# Tuning a helical minibinder against an Eikenella DUF3168 protein

The target was a DUF3168 domain-containing protein from Eikenella, and the sequence used may represent a single domain of it. The binding site lay mainly along one helix, where exposed hydrophobic side chains sit among charged ones.

Target sequence: MEKTIIDAIRSALPTVEVYHDFAPDDAGSPLVVLQRVGGAGNLFMDNATPGGYQIRLQLAVWAVSRLEAVSLSLRIEKALAALPGVAPIGAAQADYDPDTELRGMRQDFYVLE

Starting minibinder, 86 residues: SEEERIDRAREELEELLRPVYAALKAGVPEEEIREDLAEELKSMEELEEIAEDIGRLIAEVGEEDPELFERYRDLMREVFRDAGLL

The predicted pose of the binder on its target:
């Protein structure tokens, strides 16, 4: 499933590098980092449906400007929301990395496996 | 064609305006948004060709939260007027 997510992001953002877990120190911007941040213990919205395993993914977009980071995060949300079994968990939240001086947007997604 | 260039300019402007509304919703300081937006407008072509549409395009982006929309609209009008487009 994570490969499908990465492929969708690369298709929507063909010039942006996507990393799993962390970006290398010499990574260029803009970039996306994908992390699995949970999954076990998720509640099903409909108790009548036997559940599949649901995981929680966090995507962080980093860019030199705030509007660029926000624009990329909206494109990622649109691309992932089009995938079956994928839904955003709330809106993206702003972040800042003082070491790289990049502006970030973080957003979590539920993904059914 | 000229019609295709103008249509592309409208699309580019719409794609620029949506992140502004989203950034305000996410709590990004207005001064940071203003600076970024002003810089983006310098790089856009054909804005004078769609000048009559700018006010409408600004108004079409968001209507979810009246207070947030007012802040967004005031910010957009300020920046576009400073750029000579409104």
């Amino acid at each position: 499933m994570e490969k499908t997510i990465i492929d969708a992001i690369r298709s929507a953002l063909p010039t942006v590098e996507v990393y799993h877990d962390f970006a290398p120190d010499d990574a260029g911007s803009p970039l996306v980092v994908l992390q699995r941040v949970g999954g076990a213990g998720n509640l099903f919205m409909d108790n009548a449906t036997p559940g599949g395993y649901q995981i929680r993914l966090q995507l962080a977009v980093w860019a030199v400007s705030r509007l660029e980071a926000v624009s990329l995060s909206l494109r990622i949300e649109k691309a992932l929301a089009a995938l079956p079994g994928v839904a955003p968990i709330g809106a993206a939240q702003a972040d800042y990395d003082p070491d790289t001086e990049l502006r970030g947007m973080r957003q979590d997604f539920y993904v059914l496996e | 064609s000229e019609e295709e260039r103008i249509d592309r300019a409208r699309e580019e402007l719409e794609e620029l305006l949506r992140p502004v509304y989203a950034a305000l919703k996410a709590g990004v300081p207005e001064e940071e948004i203003r600076e970024d937006l002003a810089e983006e407008l310098k790089s856009m072509e054909e804005l004078e060709e769609i000048a009559e549409d700018i006010g409408r395009l600004i108004a079409e982006v968001g209507e979810e939260d009246p207070e947030l929309f007012e802040r967004y609209r005031d910010l957009m009008r300020e920046v576009f007027r400073d750029a000579g487009l409104l």

All structures and outcomes here were computed from models of the interface, and none was measured.

At the start, binder helix 1 laid P19 against target V70 and S71, V20 against target L67, and A22 against target L74. Binder V28, in a loop, touched target R66. From helix 2, E32 formed salt bridges with target R66 and R103, while D36 hydrogen-bonded to the backbone of target R66 and L67.

Every mutation below was in the binder, and each candidate was compared with its parent, the best design at that point.

## The two helices around target L67

The first candidate changed P to I at position 19 and E to W at position 32, and predicted binding was weaker. The model could not place the binder with confidence. Tryptophan cannot reproduce the salt bridges to target R66 and R103, a plausible cost, though the proline's packing was altered too.

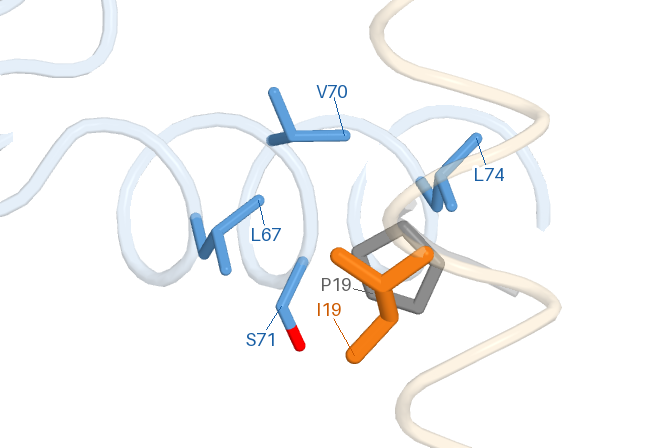
P to I at position 19 near target L67, V70, S71 and L74, with the old side chain gray, the new one orange and target residues blue. Throughout, dashed lines are the polar contacts of just the one model drawn; the text goes by what most predictions agree on, which may be fewer bonds.

Changing E to A at position 15 and E to L at position 40 gave a predicted gain. Neither glutamate had held a steady contact, and A15 made none either. L40, however, rested on target L67, and binder P19 picked up target L74. Covering an exposed leucine with another leucine is the likeliest explanation, although the mutations were not separated. Both were carried forward.

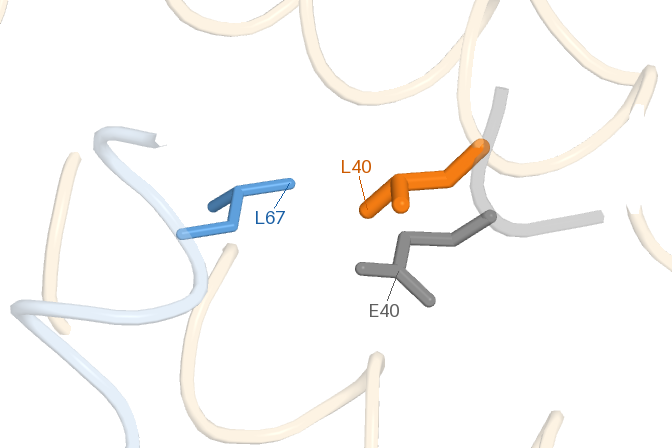
E to L at position 40, beside target L67.

With A to L at position 23 and E to P at position 52, predicted binding was about the same. A23 had only grazed target L67 and V70, whereas L23 packed against L67; position 52 stayed off the interface. The binder shifted, gaining salt bridges from its E11 and E12 to target K78 and R75, but losing packing at its P19, A22 and V28. The trade apparently came out even, and the parent stayed.

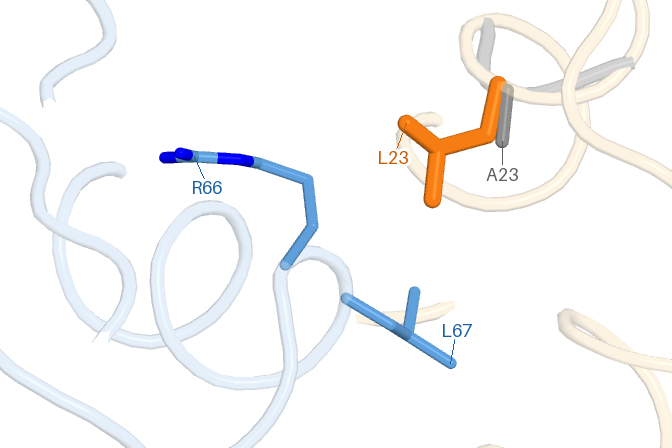
A to L at position 23 near target R66 and L67, with the old binder laid onto the new pose.

Next came R to L at position 18 and L to K at position 40, which made binding more likely, by the model. L18 settled onto target L74, which the arginine had hardly reached, while binder P19 lost that contact. K40 still lay against target L67 and added a hydrogen bond to target S65. Lysine can do both because its amine sits at the end of a long hydrocarbon stem. This became the parent.

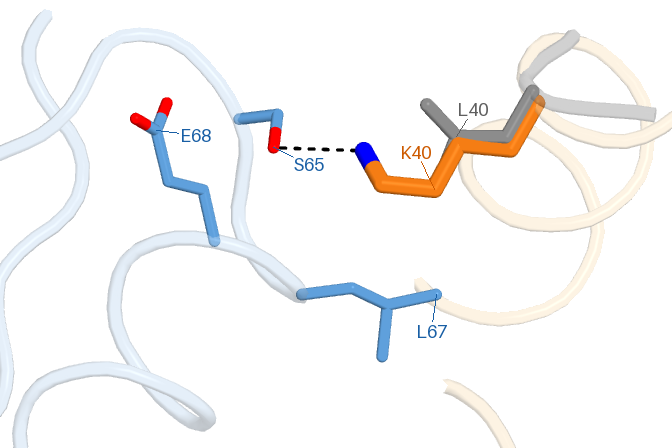
L to K at position 40, with target S65, L67 and E68.

## The binder surface facing target V70, S71 and L74

R to I at position 8, paired with A to L at position 23, produced a large predicted loss. No reliable bound arrangement emerged. R8 had lacked a steady contact, and L23 had been tolerated in an earlier parent, so the contacts did not explain this result.

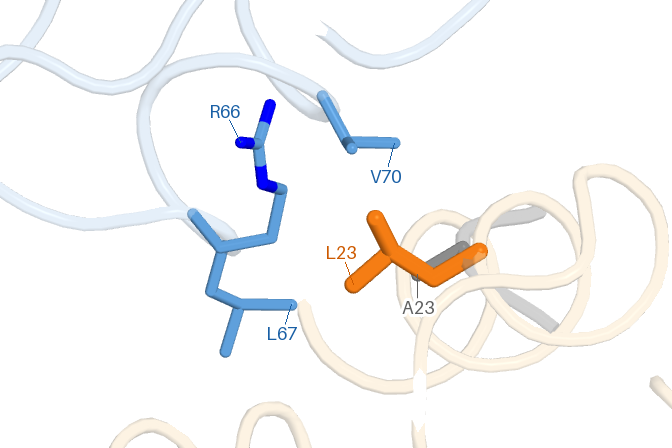
A to L at position 23, with target R66, L67 and V70.

After A to F at position 23 and I to V at position 33, predicted binding was far weaker. Both original residues had only brushed target L67, with A23 also near target V70, and the mutant could not be confidently docked. A rigid ring may have been too bulky there, or shortening I33 may have loosened the binder's own packing.

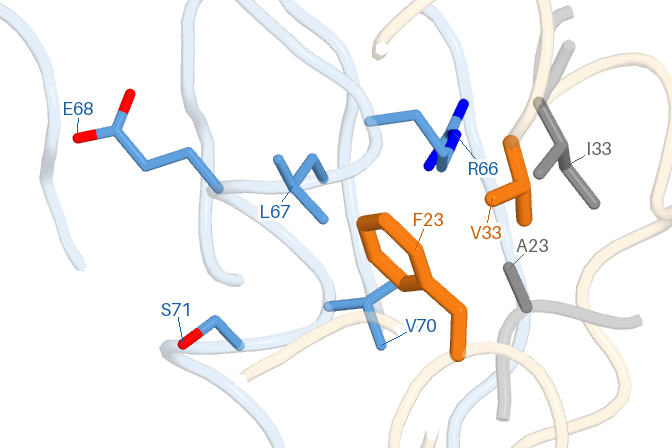
A to F at position 23 and I to V at position 33, near target R66, L67, E68, V70 and S71.

A candidate carrying L to P at position 18 and V to G at position 20 was much less likely to bind, by the model. Its placement became uncertain. The mutations removed side chains that had covered target L74 and L67, and they created a proline-proline-glycine stretch that would be expected to disrupt helix 1.

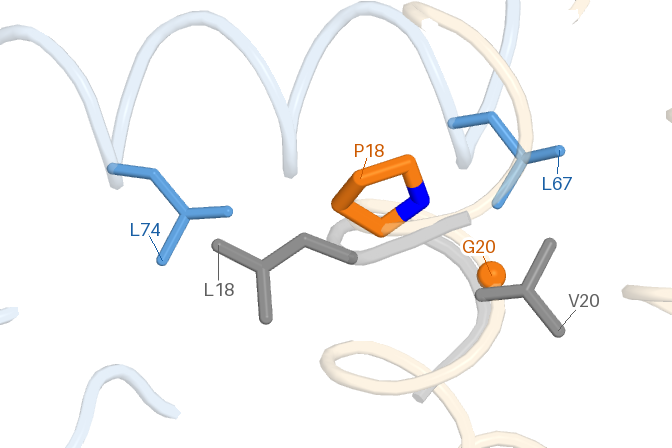
L to P at position 18 and V to G at position 20, with target L67 and L74.

P to T at position 19 with L to I at position 37 brought a predicted loss. T19 reached target L67 and V70 as well as the proline's partner, S71, but I37 retained little of the leucine's contact with L67. Binder L18 and V20 also lost their packing, and K40 its hydrogen bond. Extra contact at one position seemingly did not repay the losses around it.

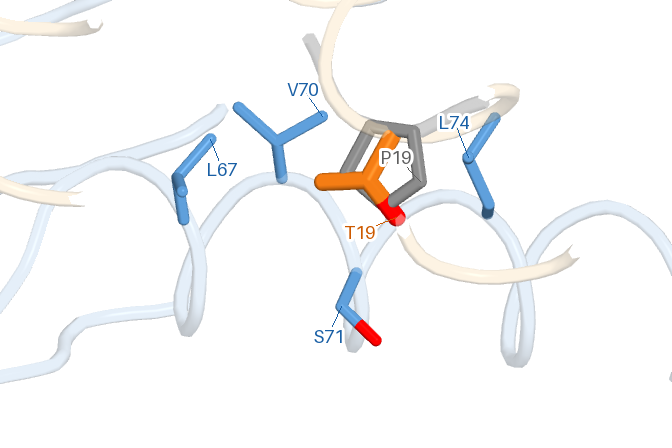
P to T at position 19, facing target L67, V70, S71 and L74.

Mutating L to F at position 18 and P to G at position 19 weakened predicted binding sharply. The parent had used these residues against target L74 and S71, respectively, and the candidate yielded no trustworthy complex. The aromatic ring may have fitted poorly, but its effect could not be separated from the glycine's.

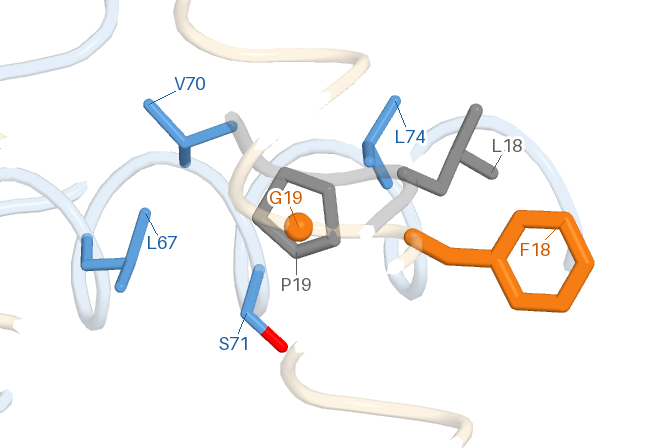
L to F at position 18 and P to G at position 19, near target L67, V70, S71 and L74.

## Helix 2 and its neighbours at target S65 to E68

I to F at position 33 and D to H at position 36 together caused a large predicted loss. The model found no convincing way to seat the binder. D36 had bonded to the backbone of target R66 and L67, at the start of a helix, where free amide groups suit a carboxylate. Histidine would probably cap that helix poorly, and F33 may have added crowding.

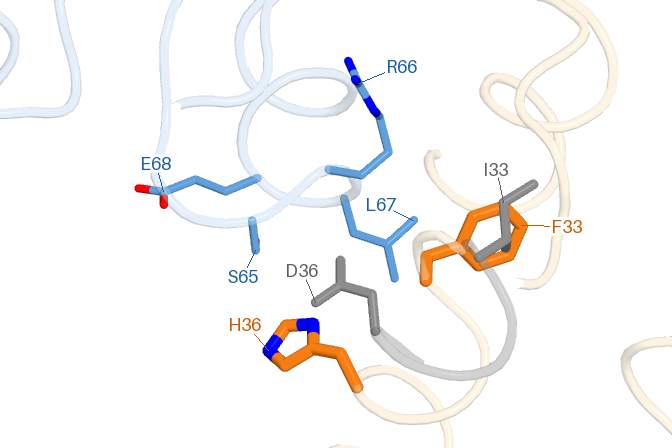
I to F at position 33 and D to H at position 36, with target S65, R66, L67 and E68.

For A to L at position 22 plus K to P at position 40, modelled binding was much weaker. A22 had sat against target L74, and K40 had engaged target S65 and L67; afterwards there was no dependable pose to inspect. Proline could have distorted helix 2, and leucine may have been too large for the alanine's space.

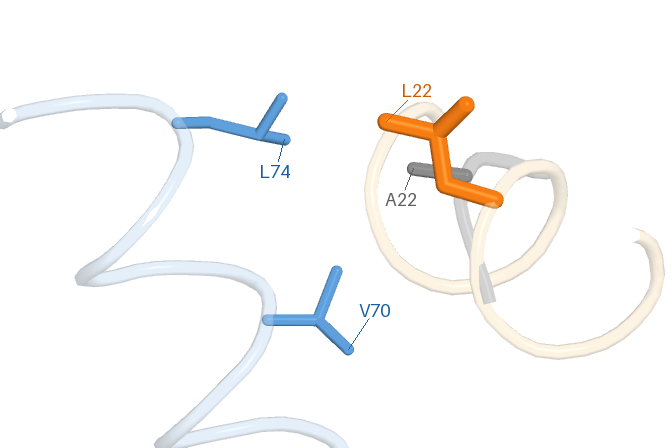
A to L at position 22, beside target V70 and L74.

The next candidate combined P to G at position 19, A to L at position 23 and K to L at position 40, and predicted binding was stronger. G19 hardly touched the target, but L23 packed against target R66 and L67, and L40 against target L67 and E68, giving up the hydrogen bond to S65.

The binder also shifted. Its R8 reached target P14, and its E12 and A15 met target R75, while its L18 and A22 eased off target L74 and its V28 left target R66. G19 and L23 had each appeared in large predicted losses, so their value seemed to depend on the surrounding sequence. Removing the proline perhaps let helix 1 resettle around the larger L23. All three mutations went into the new parent.

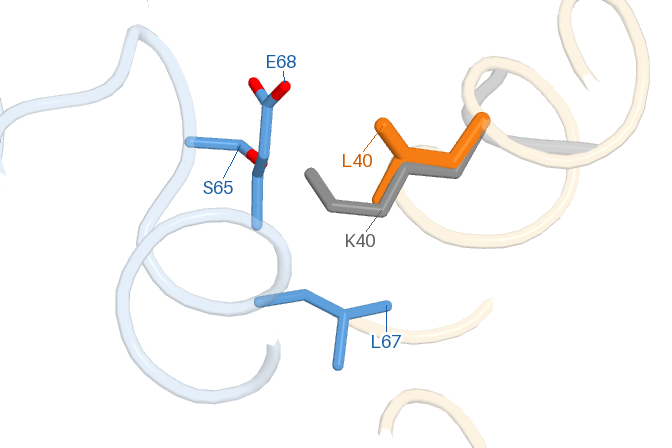
K to L at position 40 near target S65, L67 and E68, with the old binder laid onto the new pose.

## The early turns of helix 1, opposite target R75 and K78

D to E at position 7, E to Q at position 12 and F to E at position 69 added up to a predicted loss. Q12 still leaned on target R75, and the other two positions had no steady target contact before or after. Neutralising a glutamate beside an arginine may have cost attraction, or a charge in place of F69 may have unsettled helix 4.

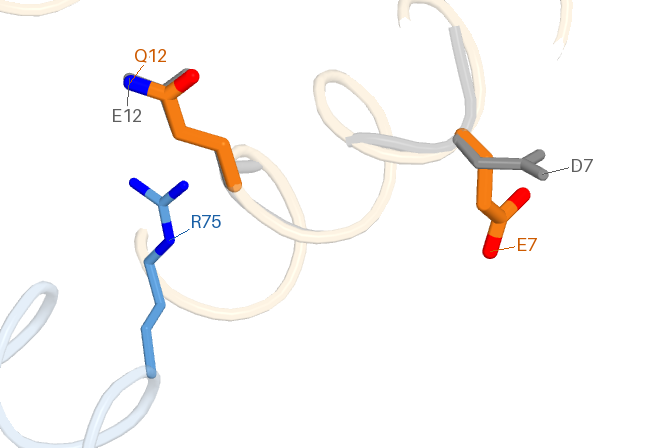
E to Q at position 12 and D to E at position 7, with target R75.

With A to D at position 15 and L to M at position 16, the model rated binding far less likely. Both parent residues had lain against target S71, with A15 also against target R75, and the mutant had no well-defined placement. Aspartate might seem a good partner for arginine, but a close-packed spot may leave no room to keep its charge hydrated. The methionine could also have contributed.

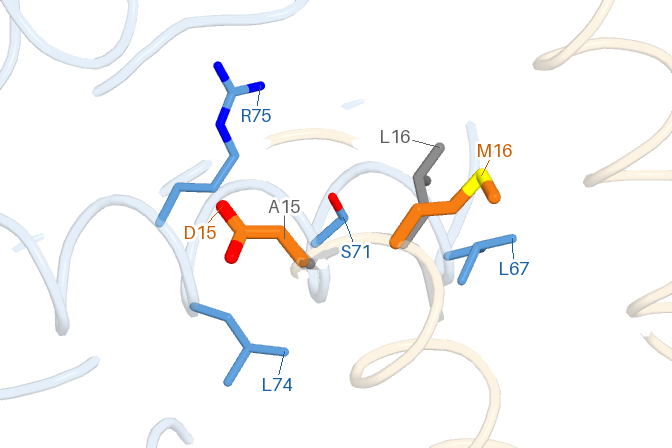
A to D at position 15 and L to M at position 16 near target L67, S71, L74 and R75, with the candidate laid onto the parent's pose.

Predicted binding was weaker after E to K at position 11 and A to S at position 15. K11 lost the glutamate's faint contact with target K78, as like charges might. S15 kept target R75 but lost target S71, suggesting that a plain methyl group suited this spot better than a hydroxyl.

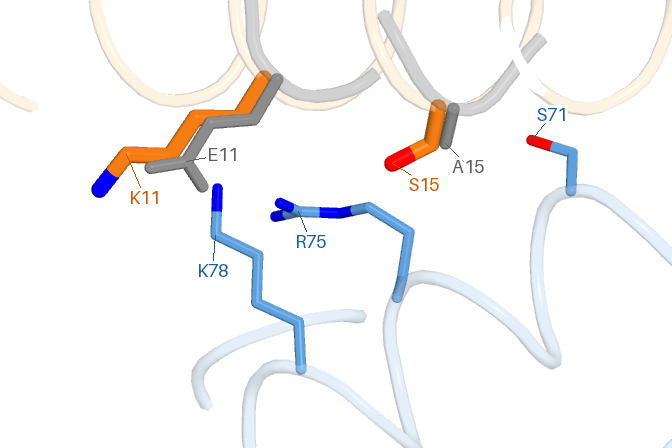
E to K at position 11 and A to S at position 15, with target S71, R75 and K78.

R to I at position 8 and E to D at position 11 yielded a predicted gain. I8 kept the contact with target P14, offering a nonpolar surface to the proline ring. D11, although shorter than glutamate, formed a salt bridge with target K78, and binder E14 formed one too. This acidic pair plausibly helped, but neither mutation was tested alone. The candidate became the parent.

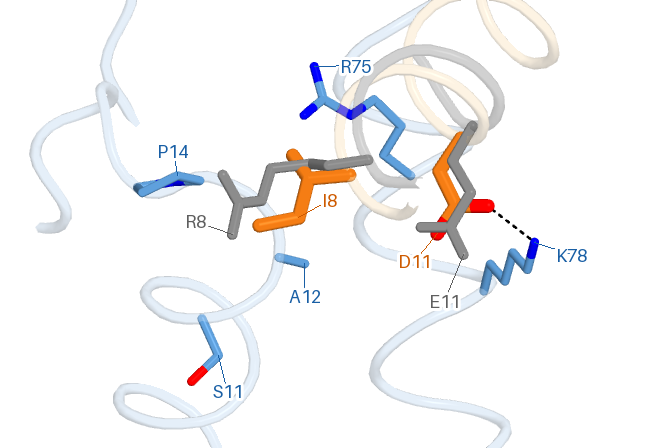
R to I at position 8 and E to D at position 11, near target S11, A12, P14, R75 and K78.

## The rim of the interface and beyond

L to R at position 18 with D to E at position 53 left predicted binding essentially unchanged. In this pose, leucine and arginine alike only skimmed target L74, and position 53 made no steady contact, which probably explains the indifference. The parent was retained.

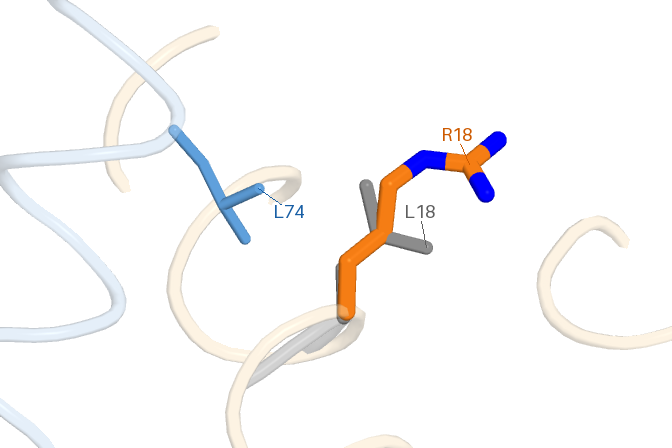
L to R at position 18, beside target L74.

Changing K to A at position 42 and L to Y at position 57 led to a predicted loss. Neither position engaged the target before or after, and binder L16 even gained contact with target L67, so the interface offered no explanation.

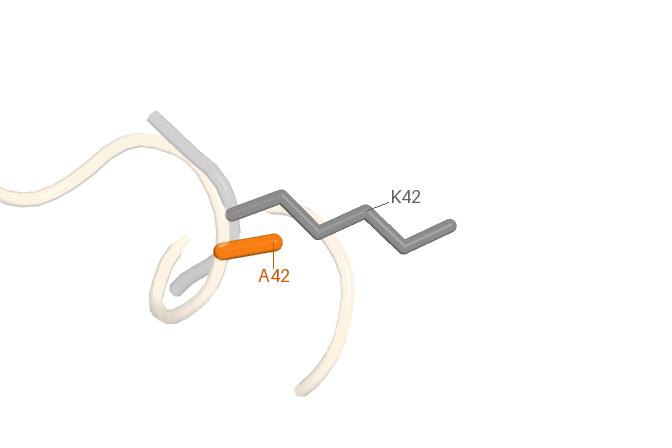
K to A at position 42, with no target residue close enough to be drawn.

## The whole interface

The best design was the candidate that brought in I8 and D11 together. It also carried A15, L18, G19, L23 and L40 from earlier parents. Its interface was confidently modelled, and its predicted binding was far stronger than the starting design's.

Final sequence: SEEERIDIARDELEALLLGVYALLKAGVPEEEIREDLAELLKSMEELEEIAEDIGRLIAEVGEEDPELFERYRDLMREVFRDAGLL

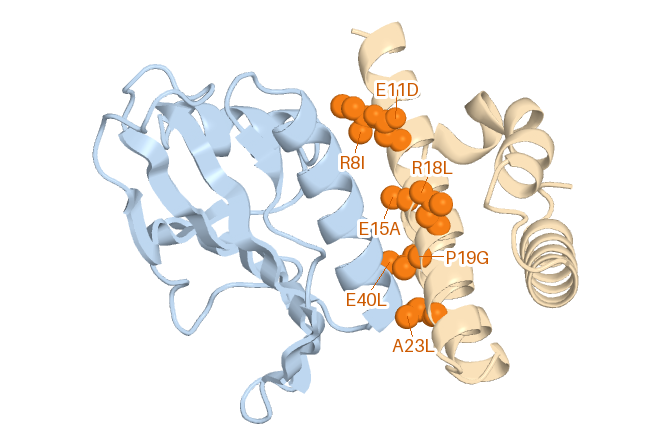
The final complex, with the target pale blue, the binder pale orange and side chains that differ from the start as orange spheres.

The predictions favored surrounding target L67 with aliphatic side chains, here binder V20, L23, L37 and L40, with binder D36 kept at the start of the target helix. Further along, they favored a small alanine at binder position 15 and a leucine at 16, both against target S71. Acidic residues at binder positions 11, 12 and 14 paired with target R75 and K78, and binder I8 covered target P14. Positions 18 and 19 made little direct contact in the final pose.

The model disfavored candidates with new prolines at binder positions 18 or 40, aromatic residues at 18, 23, 32 or 33, histidine at 36, a polar residue at 15, or a lysine facing target K78. Each of these came with another mutation, so they are cautions rather than isolated effects. I8, G19 and L23 all appeared in large predicted losses before being kept, so a mutation is best judged together with its neighbours and the pose they produce.